The target is an antibiotic biosynthesis monooxygenase from Chitinibacteraceae.

Target sequence: MTSSTVAKPDIPAATQGAVFRVDQFVVPNAVLPAFMKQVRRIDALLHEMPGCEQNLVLTRAHDADTTRVLTLVQWQSQTAMVVARDFVQQIYAAEGFAPPAFIQQLGVVADFGVFGVA

Starting antibody Fv, numbered sequentially along each chain: VH: EVQLVESGGGLVKPGGSLRLSCAASGFTFSDKQMNWVRQAPGKGLEWVGRIWSKLLNYPTDYAAPVKGRFTISRDDSKNTLYLQMNSLKSEDTAVYYCTTELKERGSGTRFVYWGQGTLVTVSS VL: QSVLTQPPSVSGAPGQRVTISCTGSSSNIGGIDSVYWYQQLPGTAPKLIIYGNNKRLSGVPDRFSASKSGPSASLAITGLQAEDEADYYCQSYDYSDGVKTVFGTGTKVTVL

Computed backbone of the complex, before any changes:
């Protein structure tokens, strides 16, 4: 669910400071309920963070046996995003939850992205 | 309807202690961060501190002038926010407000709600 | 402790435009890119009128507008009316030492 940052897209910025975290997942339908439980939990946590301007969880069919899940979080700034990441990682550590292992065990293919506004 | 009602203000001598309460209704209290903000007579707004929600396991943040002297807590079963103020100083004299920020899903519209405030006077 | 600097007062005749500046730093307005504005009428609690730098809440007249550039923000009131006489505060988050909230020093708007 959480991961490292990636390169900024090549689009002119319209709003300075704002950062978008956009992650995409291809999820086997058989494990979609388990995956979505964690996605909705983190979405609810991020919703309460002071730097979170908007957050969405979107889905569409990918193929007969998989679903594409897209998560979007608009942050006021990169600093706000980093602060939120640190809080989430502390919660995960206290629970013994390891997102990379969870994703791998479910056979989810993930693409993580940090974007600026063009 | 969101309501926040502070209580517990009064007159106290320097070095004394006082506990303020804020009764909340009209929203899911356990889901929301809660803040204390104060305003000295004739002066501006000054943030005192914050307690985060159950979702984040209740971390707290404090303004420098009160850190170590003030403690914010909450009881989600009673929908109540608290401010314990110890080692009070004359510069702590103010109206104390509790506040919360709600964010509408979808639109991202923010609403900030304030109580009526409770006066704390620290005087010899 | 960080504060956001505002002029202590501004004044204008009815129908005129007044502006209120709010200057912070890279650890707040300059880095956060989300400024709140509050109106406080005498004897009342503050009321949020603008969030997200420039987004008016429902019921706030369109003569209120705001903008942000770097560490500075501005609130403008056009068509100044007697009921606009109040204290105005900007607010931001500040990440210099944990996650804090900082308010501006406040501006009294006087309608002449």

All structures and binding outcomes described here are computed predictions, not measurements.

Predicted binding under heavy-chain Ser53→Tyr and light-chain Asp33→Ala is severely impaired in the first round. Ser53, in CDR-H2, has no stable contact with the target, while Asp33, in CDR-L1, rests against the target's Gln76. The variant cannot be placed reliably on the target, so neither change can be singled out. The starting design remains the reference, the best design so far.

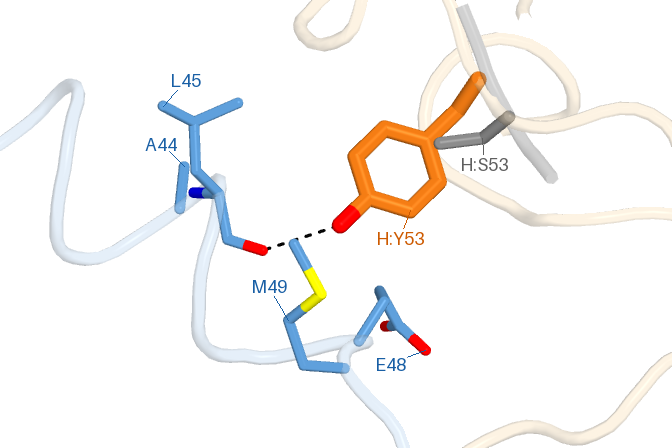
Heavy-chain Ser53→Tyr near target Ala44, Leu45, Glu48 and Met49, with the old side chain gray, the new one orange and target residues blue. Dashes in these pictures mark polar contacts in a single prediction; some don't hold up in repeat predictions, and the text doesn't count them.

Heavy-chain Arg105→Asn weakens predicted binding. From CDR-H3, the arginine forms a salt bridge with Asp43 and lies against His47, both on a target helix. The shorter, neutral asparagine loses the bridge and only grazes His47. A new hydrogen bond from heavy-chain Gln33 to the backbone of target Glu48 apparently does not compensate.

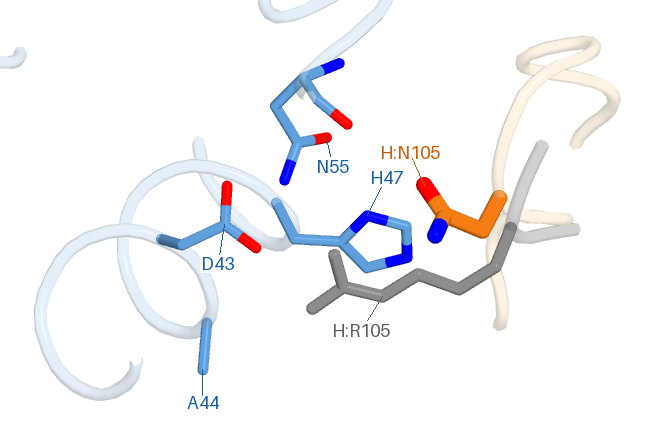
Heavy-chain Arg105→Asn with target Asp43, Ala44, His47 and Asn55.

The variant with light-chain Ser34→Asp and Val99→Ile behaves as an improved binder in the model. Asp34 keeps the serine's contact with target Gln76 and adds a hydrogen bond to the backbone of target Gly51. In CDR-L3, Ile99 settles against the target's Pro50, Val83 and Phe87, a nonpolar patch that the smaller valine scarcely reaches. Heavy-chain Gln33 and Trp52 also engage target Glu48. Either change could be responsible, and both enter the new reference.

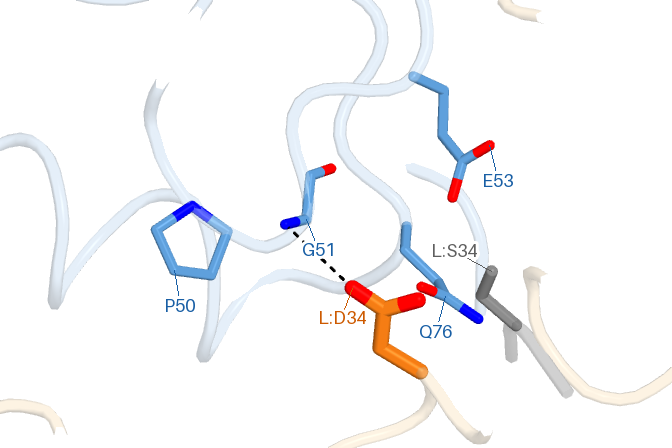
Light-chain Ser34→Asp with target Pro50, Gly51, Glu53 and Gln76.

Against this reference, heavy-chain Leu56→Lys with light-chain Asp34→Ser likely loses on predicted binding. Leu56, in CDR-H2, sits against the target's Leu45, Phe87 and Ile91. Lysine gains a salt bridge to target Glu48 and a hydrogen bond to the Leu45 backbone, and touches Met49 and Ile91, but leaves Phe87. The restored Ser34 hydrogen-bonds to target Gln76 instead of Gly51. A charge may suit the hydrophobic patch poorly, although the reversion could also contribute.

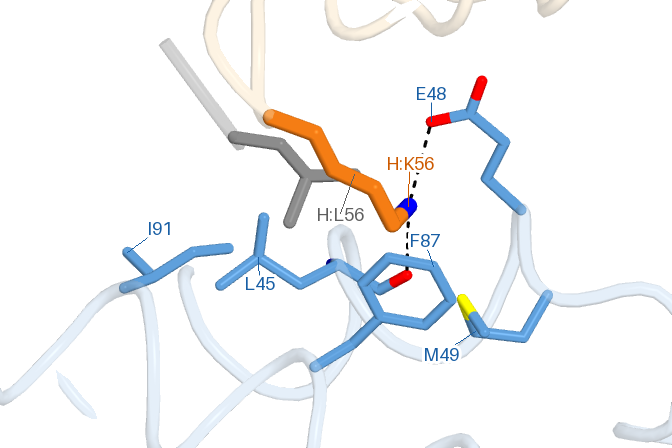
Heavy-chain Leu56→Lys with target Leu45, Glu48, Met49, Phe87 and Ile91.

The heavy-chain Arg105→Leu mutation compromises predicted affinity. Leucine gives up both Asp43 and His47 on the target and merely brushes its Asn55. Although heavy-chain Leu55 gains a backbone hydrogen bond to target Arg41, a branched aliphatic group seems a poor substitute for the arginine.

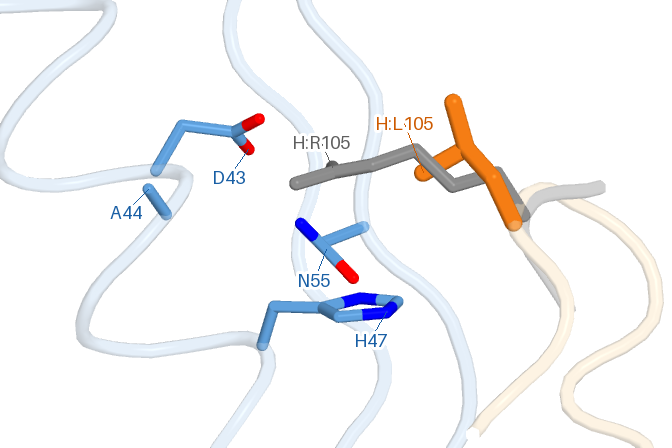
Heavy-chain Arg105→Leu with target Asp43, Ala44, His47 and Asn55.

Modelled binding is impaired under heavy-chain Trp52→Arg. The CDR-H2 tryptophan covers the target's Glu48, Met49 and Phe87, of which arginine retains only Phe87. Heavy-chain Leu56 also loses its contact with Phe87, and heavy-chain Gln33 its hydrogen bond to the Glu48 backbone. The broad, rigid ring probably both covers this surface and supports neighbouring residues.

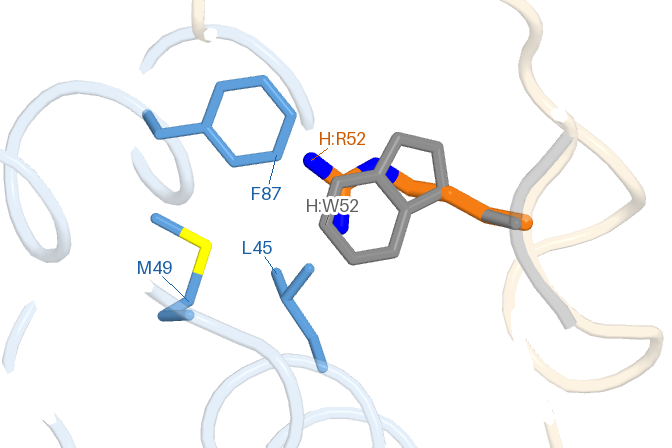
Heavy-chain Trp52→Arg with target Leu45, Met49 and Phe87, the earlier binder superposed on the new pose.

Combining heavy-chain Lys103→Gln and Arg105→Tyr is predicted to weaken binding. Lys103, in CDR-H3, lies along target His47 and hydrogen-bonds to the backbone carbonyls of His47 and Cys52, which are good partners for an ammonium group. Glutamine bonds to target His47, Cys52 and Glu53 but loses the close fit against the histidine. Tyr105 leaves Asp43 and His47 for the target's Leu56 and the Val57 backbone. The loss may reflect weaker coverage of His47, the removal of positive charge beside acidic residues, or both.

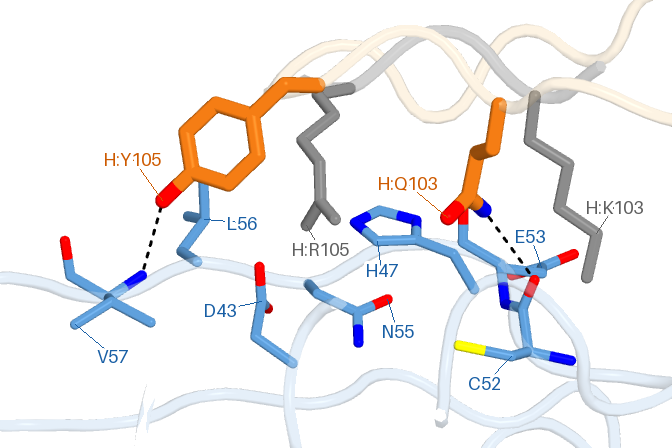
Heavy-chain Lys103→Gln and Arg105→Tyr with target Asp43, His47, Cys52, Glu53, Asn55, Leu56 and Val57.

The light-chain Tyr95→Arg variant behaves as a severely compromised binder in the prediction. The CDR-L3 tyrosine rests on Val83 in a target helix, and with arginine no dependable binding arrangement emerges. A flexible, charged side chain presumably cannot replace an aromatic ring on this nonpolar surface.

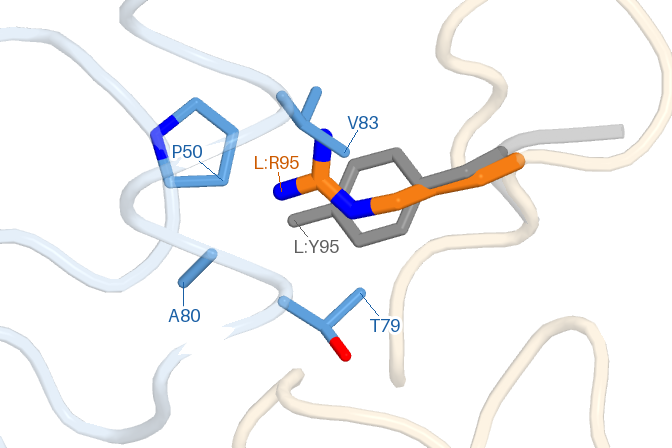
Light-chain Tyr95→Arg with target Pro50, Thr79, Ala80 and Val83, the variant superposed on the earlier design's pose.

Against the reference, heavy-chain Arg110→Lys with light-chain Asp33→Thr likely loses by a wide margin on computed binding. Arg110, in CDR-H3, forms a salt bridge with Glu53 on a target strand, whereas lysine carries the same charge but finds no lasting partner. Thr33 loses the aspartate's backbone hydrogen bond to target Gln76 and makes only marginal contact there. The bridge from light-chain Lys55 to Glu53 and the bond from light-chain Asp34 to target Gly51 also vanish, suggesting that this whole side of the interface loosens.

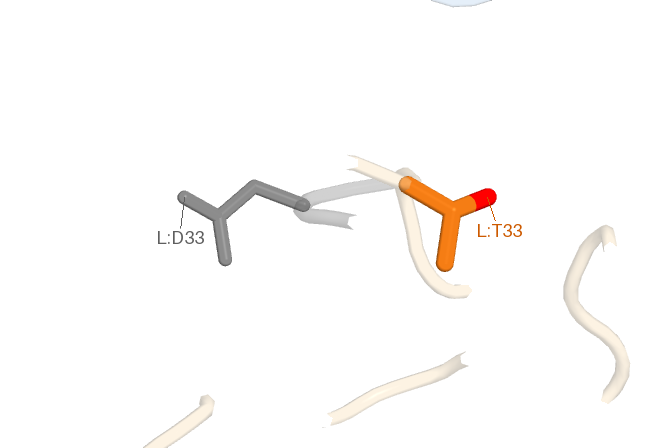
Light-chain Asp33→Thr, with the earlier binder superposed on the new pose and no target residue near enough to be drawn.

The heavy-chain Arg110→Phe mutation lowers predicted affinity. Phenylalanine cannot pair with target Glu53 and makes no stable contact in its place, while heavy-chain Trp52 loses touch with target Glu48. Since lysine does not hold the bridge either, the position may need arginine's reach and forked hydrogen-bonding group as well as its charge.

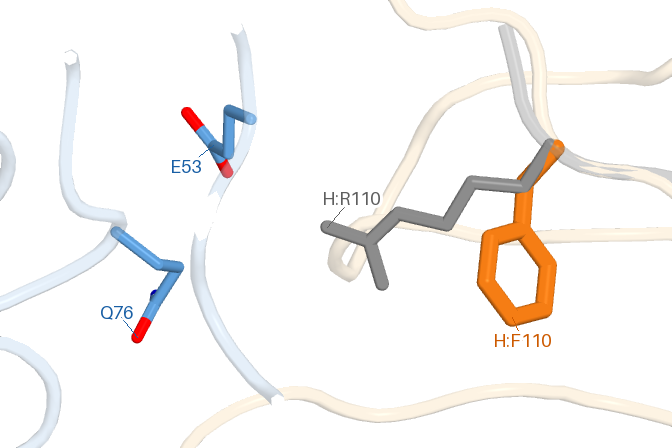
Heavy-chain Arg110→Phe with target Glu53 and Gln76.

Predicted binding is essentially preserved under heavy-chain Arg105→His. Histidine loses the salt bridge to target Asp43 but stays against target His47, which asparagine, leucine and tyrosine do not. This suggests that a flat group seated on His47 matters more than the bridge. With no clear gain, the reference keeps arginine.

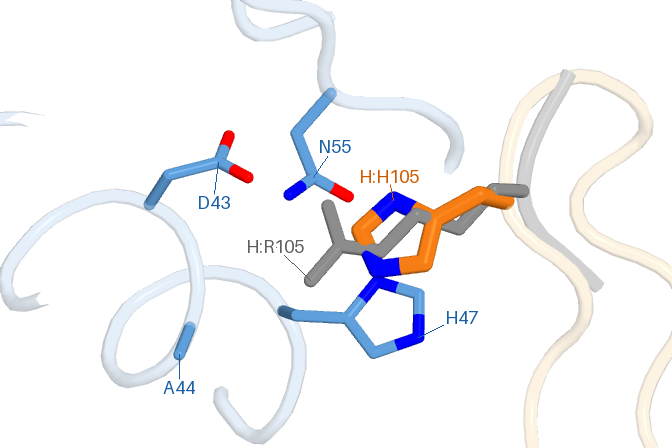
Heavy-chain Arg105→His with target Asp43, Ala44, His47 and Asn55.

Heavy-chain Leu56→Ile improves predicted binding and is carried forward. Isoleucine meets the same target residues, Leu45, Phe87 and Ile91, so its own contacts do not explain the gain. Nearby, heavy-chain Trp52 now reaches target Leu45, and heavy-chain Leu55 makes a backbone hydrogen bond to target Arg41. Branching closer to the main chain may seat CDR-H2 more snugly while keeping the patch hydrophobic.

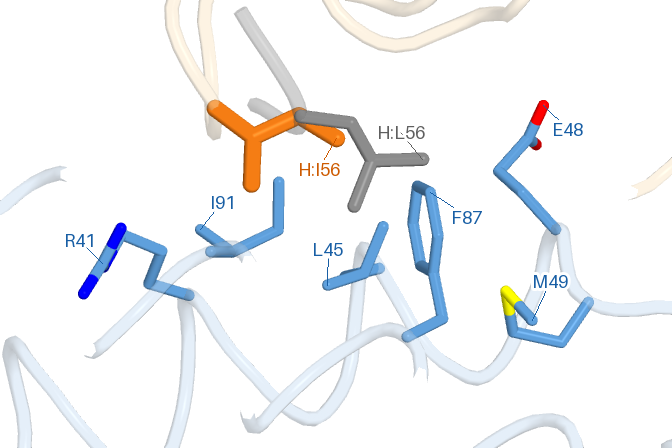
Heavy-chain Leu56→Ile with target Arg41, Leu45, Glu48, Met49, Phe87 and Ile91.

The variant with heavy-chain Gly106→Arg and light-chain Asp33→Arg is modelled as a compromised binder. Gly106 only skims target Gln54, and arginine there finds no stable contact. Arg33 keeps the backbone hydrogen bond to target Gln76 and also leans against that residue. These contacts leave the decline unexplained, though replacing glycine could restrict the shape of CDR-H3.

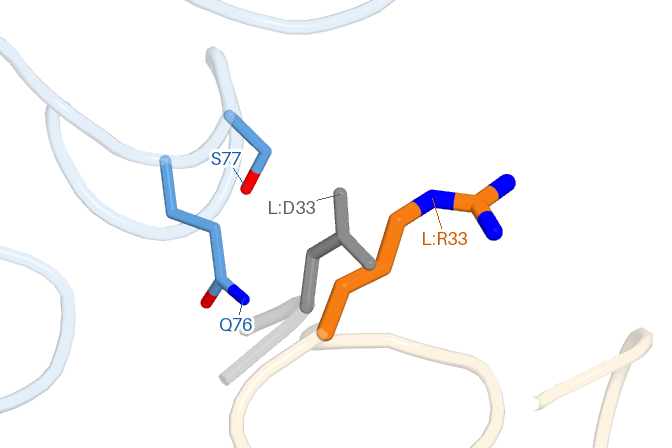
Light-chain Asp33→Arg with target Gln76 and Ser77.

Against the reference, heavy-chain Glu101→Asp with Arg105→Asp likely loses on predicted binding. Shortening residue 101 removes a faint contact with target Glu48. Asp105 loses the salt bridge, all but leaves target His47, and brings negative charge toward target Asp43. Light-chain Ile32 also parts from target Ala80. The earlier variants make position 105 the likelier cause, although this round does not isolate it.

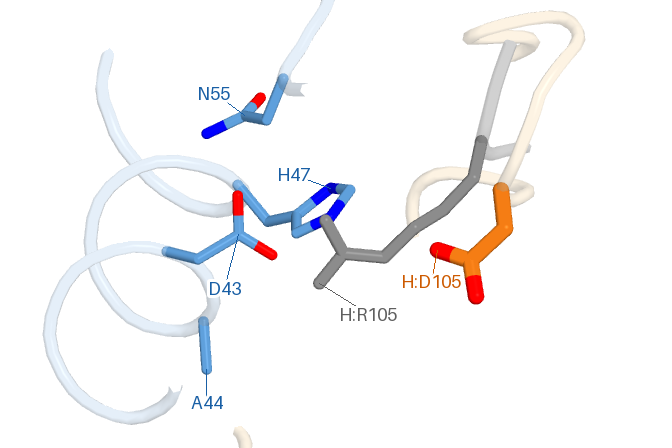
Heavy-chain Arg105→Asp with target Asp43, Ala44, His47 and Asn55.

The light-chain mutations Gly31→Ala and Asn53→Lys together boost predicted affinity, and both join the reference. Ala31 keeps the glycine's backbone hydrogen bond to target Ser77, while Lys53, in CDR-L2, gives up the asparagine's slight contact with target Gln76. The gains lie elsewhere in the light chain, where Asp33 closes against Gln76 and Asp34 hydrogen-bonds to it through both backbone and side chain. These apparently outweigh the contacts lost between light-chain Ile32 and target Pro50 and between light-chain Ile99 and target Phe87. An indirect adjustment of CDR-L1 is plausible, but neither change can be credited alone.

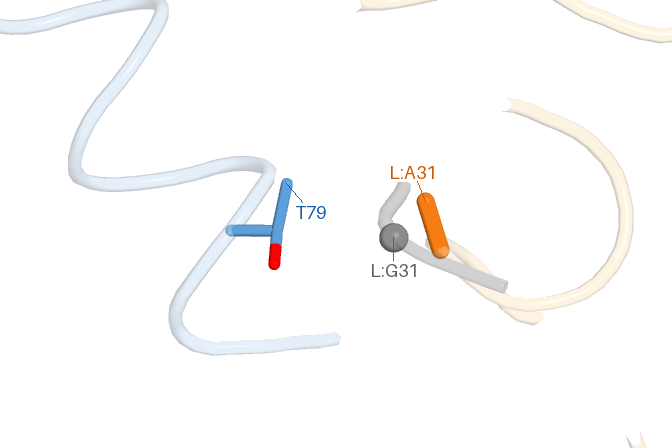
Light-chain Gly31→Ala beside target Thr79.

Computed binding is preserved under light-chain Gly30→Gln and Tyr93→Phe. Gln30 makes fleeting contact with target Thr15, where glycine has no stable partner. Phe93 rests on target Pro50 just as tyrosine does, which suggests that the ring matters and the hydroxyl is dispensable. Neither change is retained.

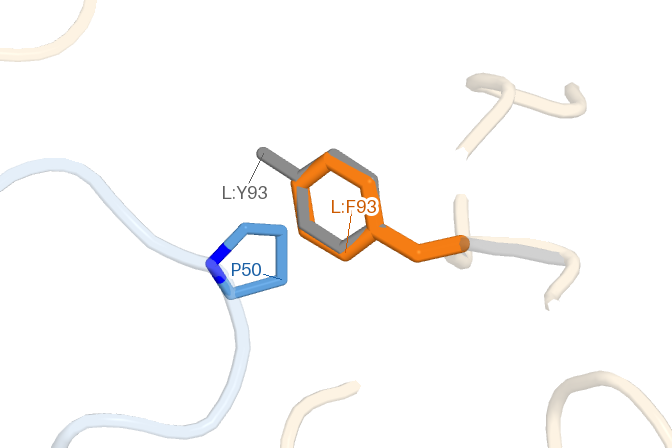
Light-chain Tyr93→Phe with target Pro50.

Heavy-chain Leu55→Met with light-chain Asp33→Thr has no appreciable effect on predicted binding, and the reference stands. Met55 reproduces the leucine's contacts with target Arg41 and Ala44, including the backbone hydrogen bond to Arg41. Thr33 likewise keeps its backbone bond and close contact with target Gln76, and heavy-chain Lys32 gains a salt bridge to target Glu48. The tolerance of threonine here points toward Arg110→Lys as the source of the earlier large loss, although the surrounding sequence now differs.

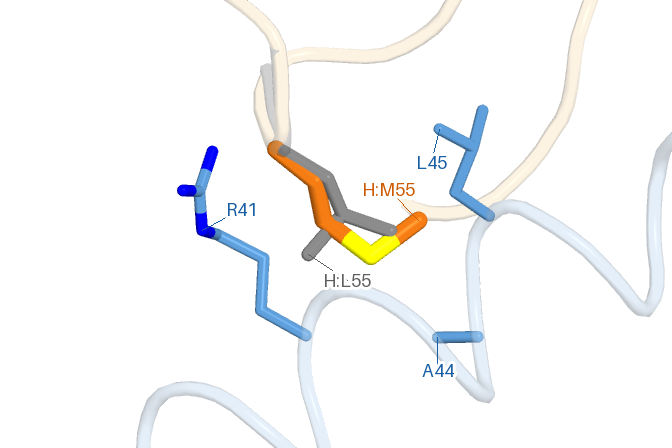
Heavy-chain Leu55→Met with target Arg41, Ala44 and Leu45.

The best design overall carries heavy-chain Leu56→Ile and light-chain Gly31→Ala, Ser34→Asp, Asn53→Lys and Val99→Ile. It is predicted to bind far better than the starting design, with a confidently modelled interface.

Final sequence: VH: EVQLVESGGGLVKPGGSLRLSCAASGFTFSDKQMNWVRQAPGKGLEWVGRIWSKLINYPTDYAAPVKGRFTISRDDSKNTLYLQMNSLKSEDTAVYYCTTELKERGSGTRFVYWGQGTLVTVSS VL: QSVLTQPPSVSGAPGQRVTISCTGSSSNIGAIDDVYWYQQLPGTAPKLIIYGKNKRLSGVPDRFSASKSGPSASLAITGLQAEDEADYYCQSYDYSDGIKTVFGTGTKVTVL

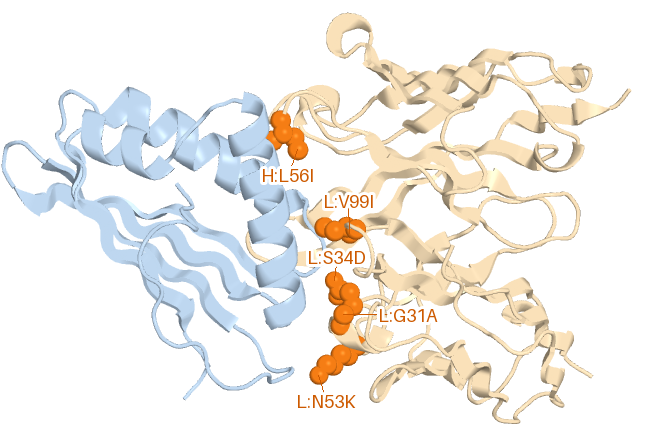
The final complex, with the target pale blue, the binder pale orange and side chains that differ from the start shown as orange spheres.

The predictions favor a binder that covers the target's nonpolar surface with aromatic and aliphatic side chains. Heavy-chain Trp52 and Ile56 serve the patch formed by target Leu45, Met49, Phe87 and Ile91, with leucine or methionine at heavy-chain 55 beside target Arg41 and Ala44. Light-chain Tyr95, Ile99 and an aromatic ring at 93 cover target Pro50, Thr79, Ala80 and Val83.

On the polar side, the predictions favor heavy-chain Arg110 at target Glu53, heavy-chain Lys103 at the His47 and Cys52 backbone, and arginine or histidine at heavy-chain 105 against His47. CDR-L1 holds target Gln76 and Ser77 largely through its backbone, aided by the side chain of light-chain Asp34, although that residue lies close to the like charge of target Glu53. They argue against placing charges on the hydrophobic patches, replacing heavy-chain Arg110 even with lysine, and using any side chain at heavy-chain 105 that leaves the target's His47 uncovered.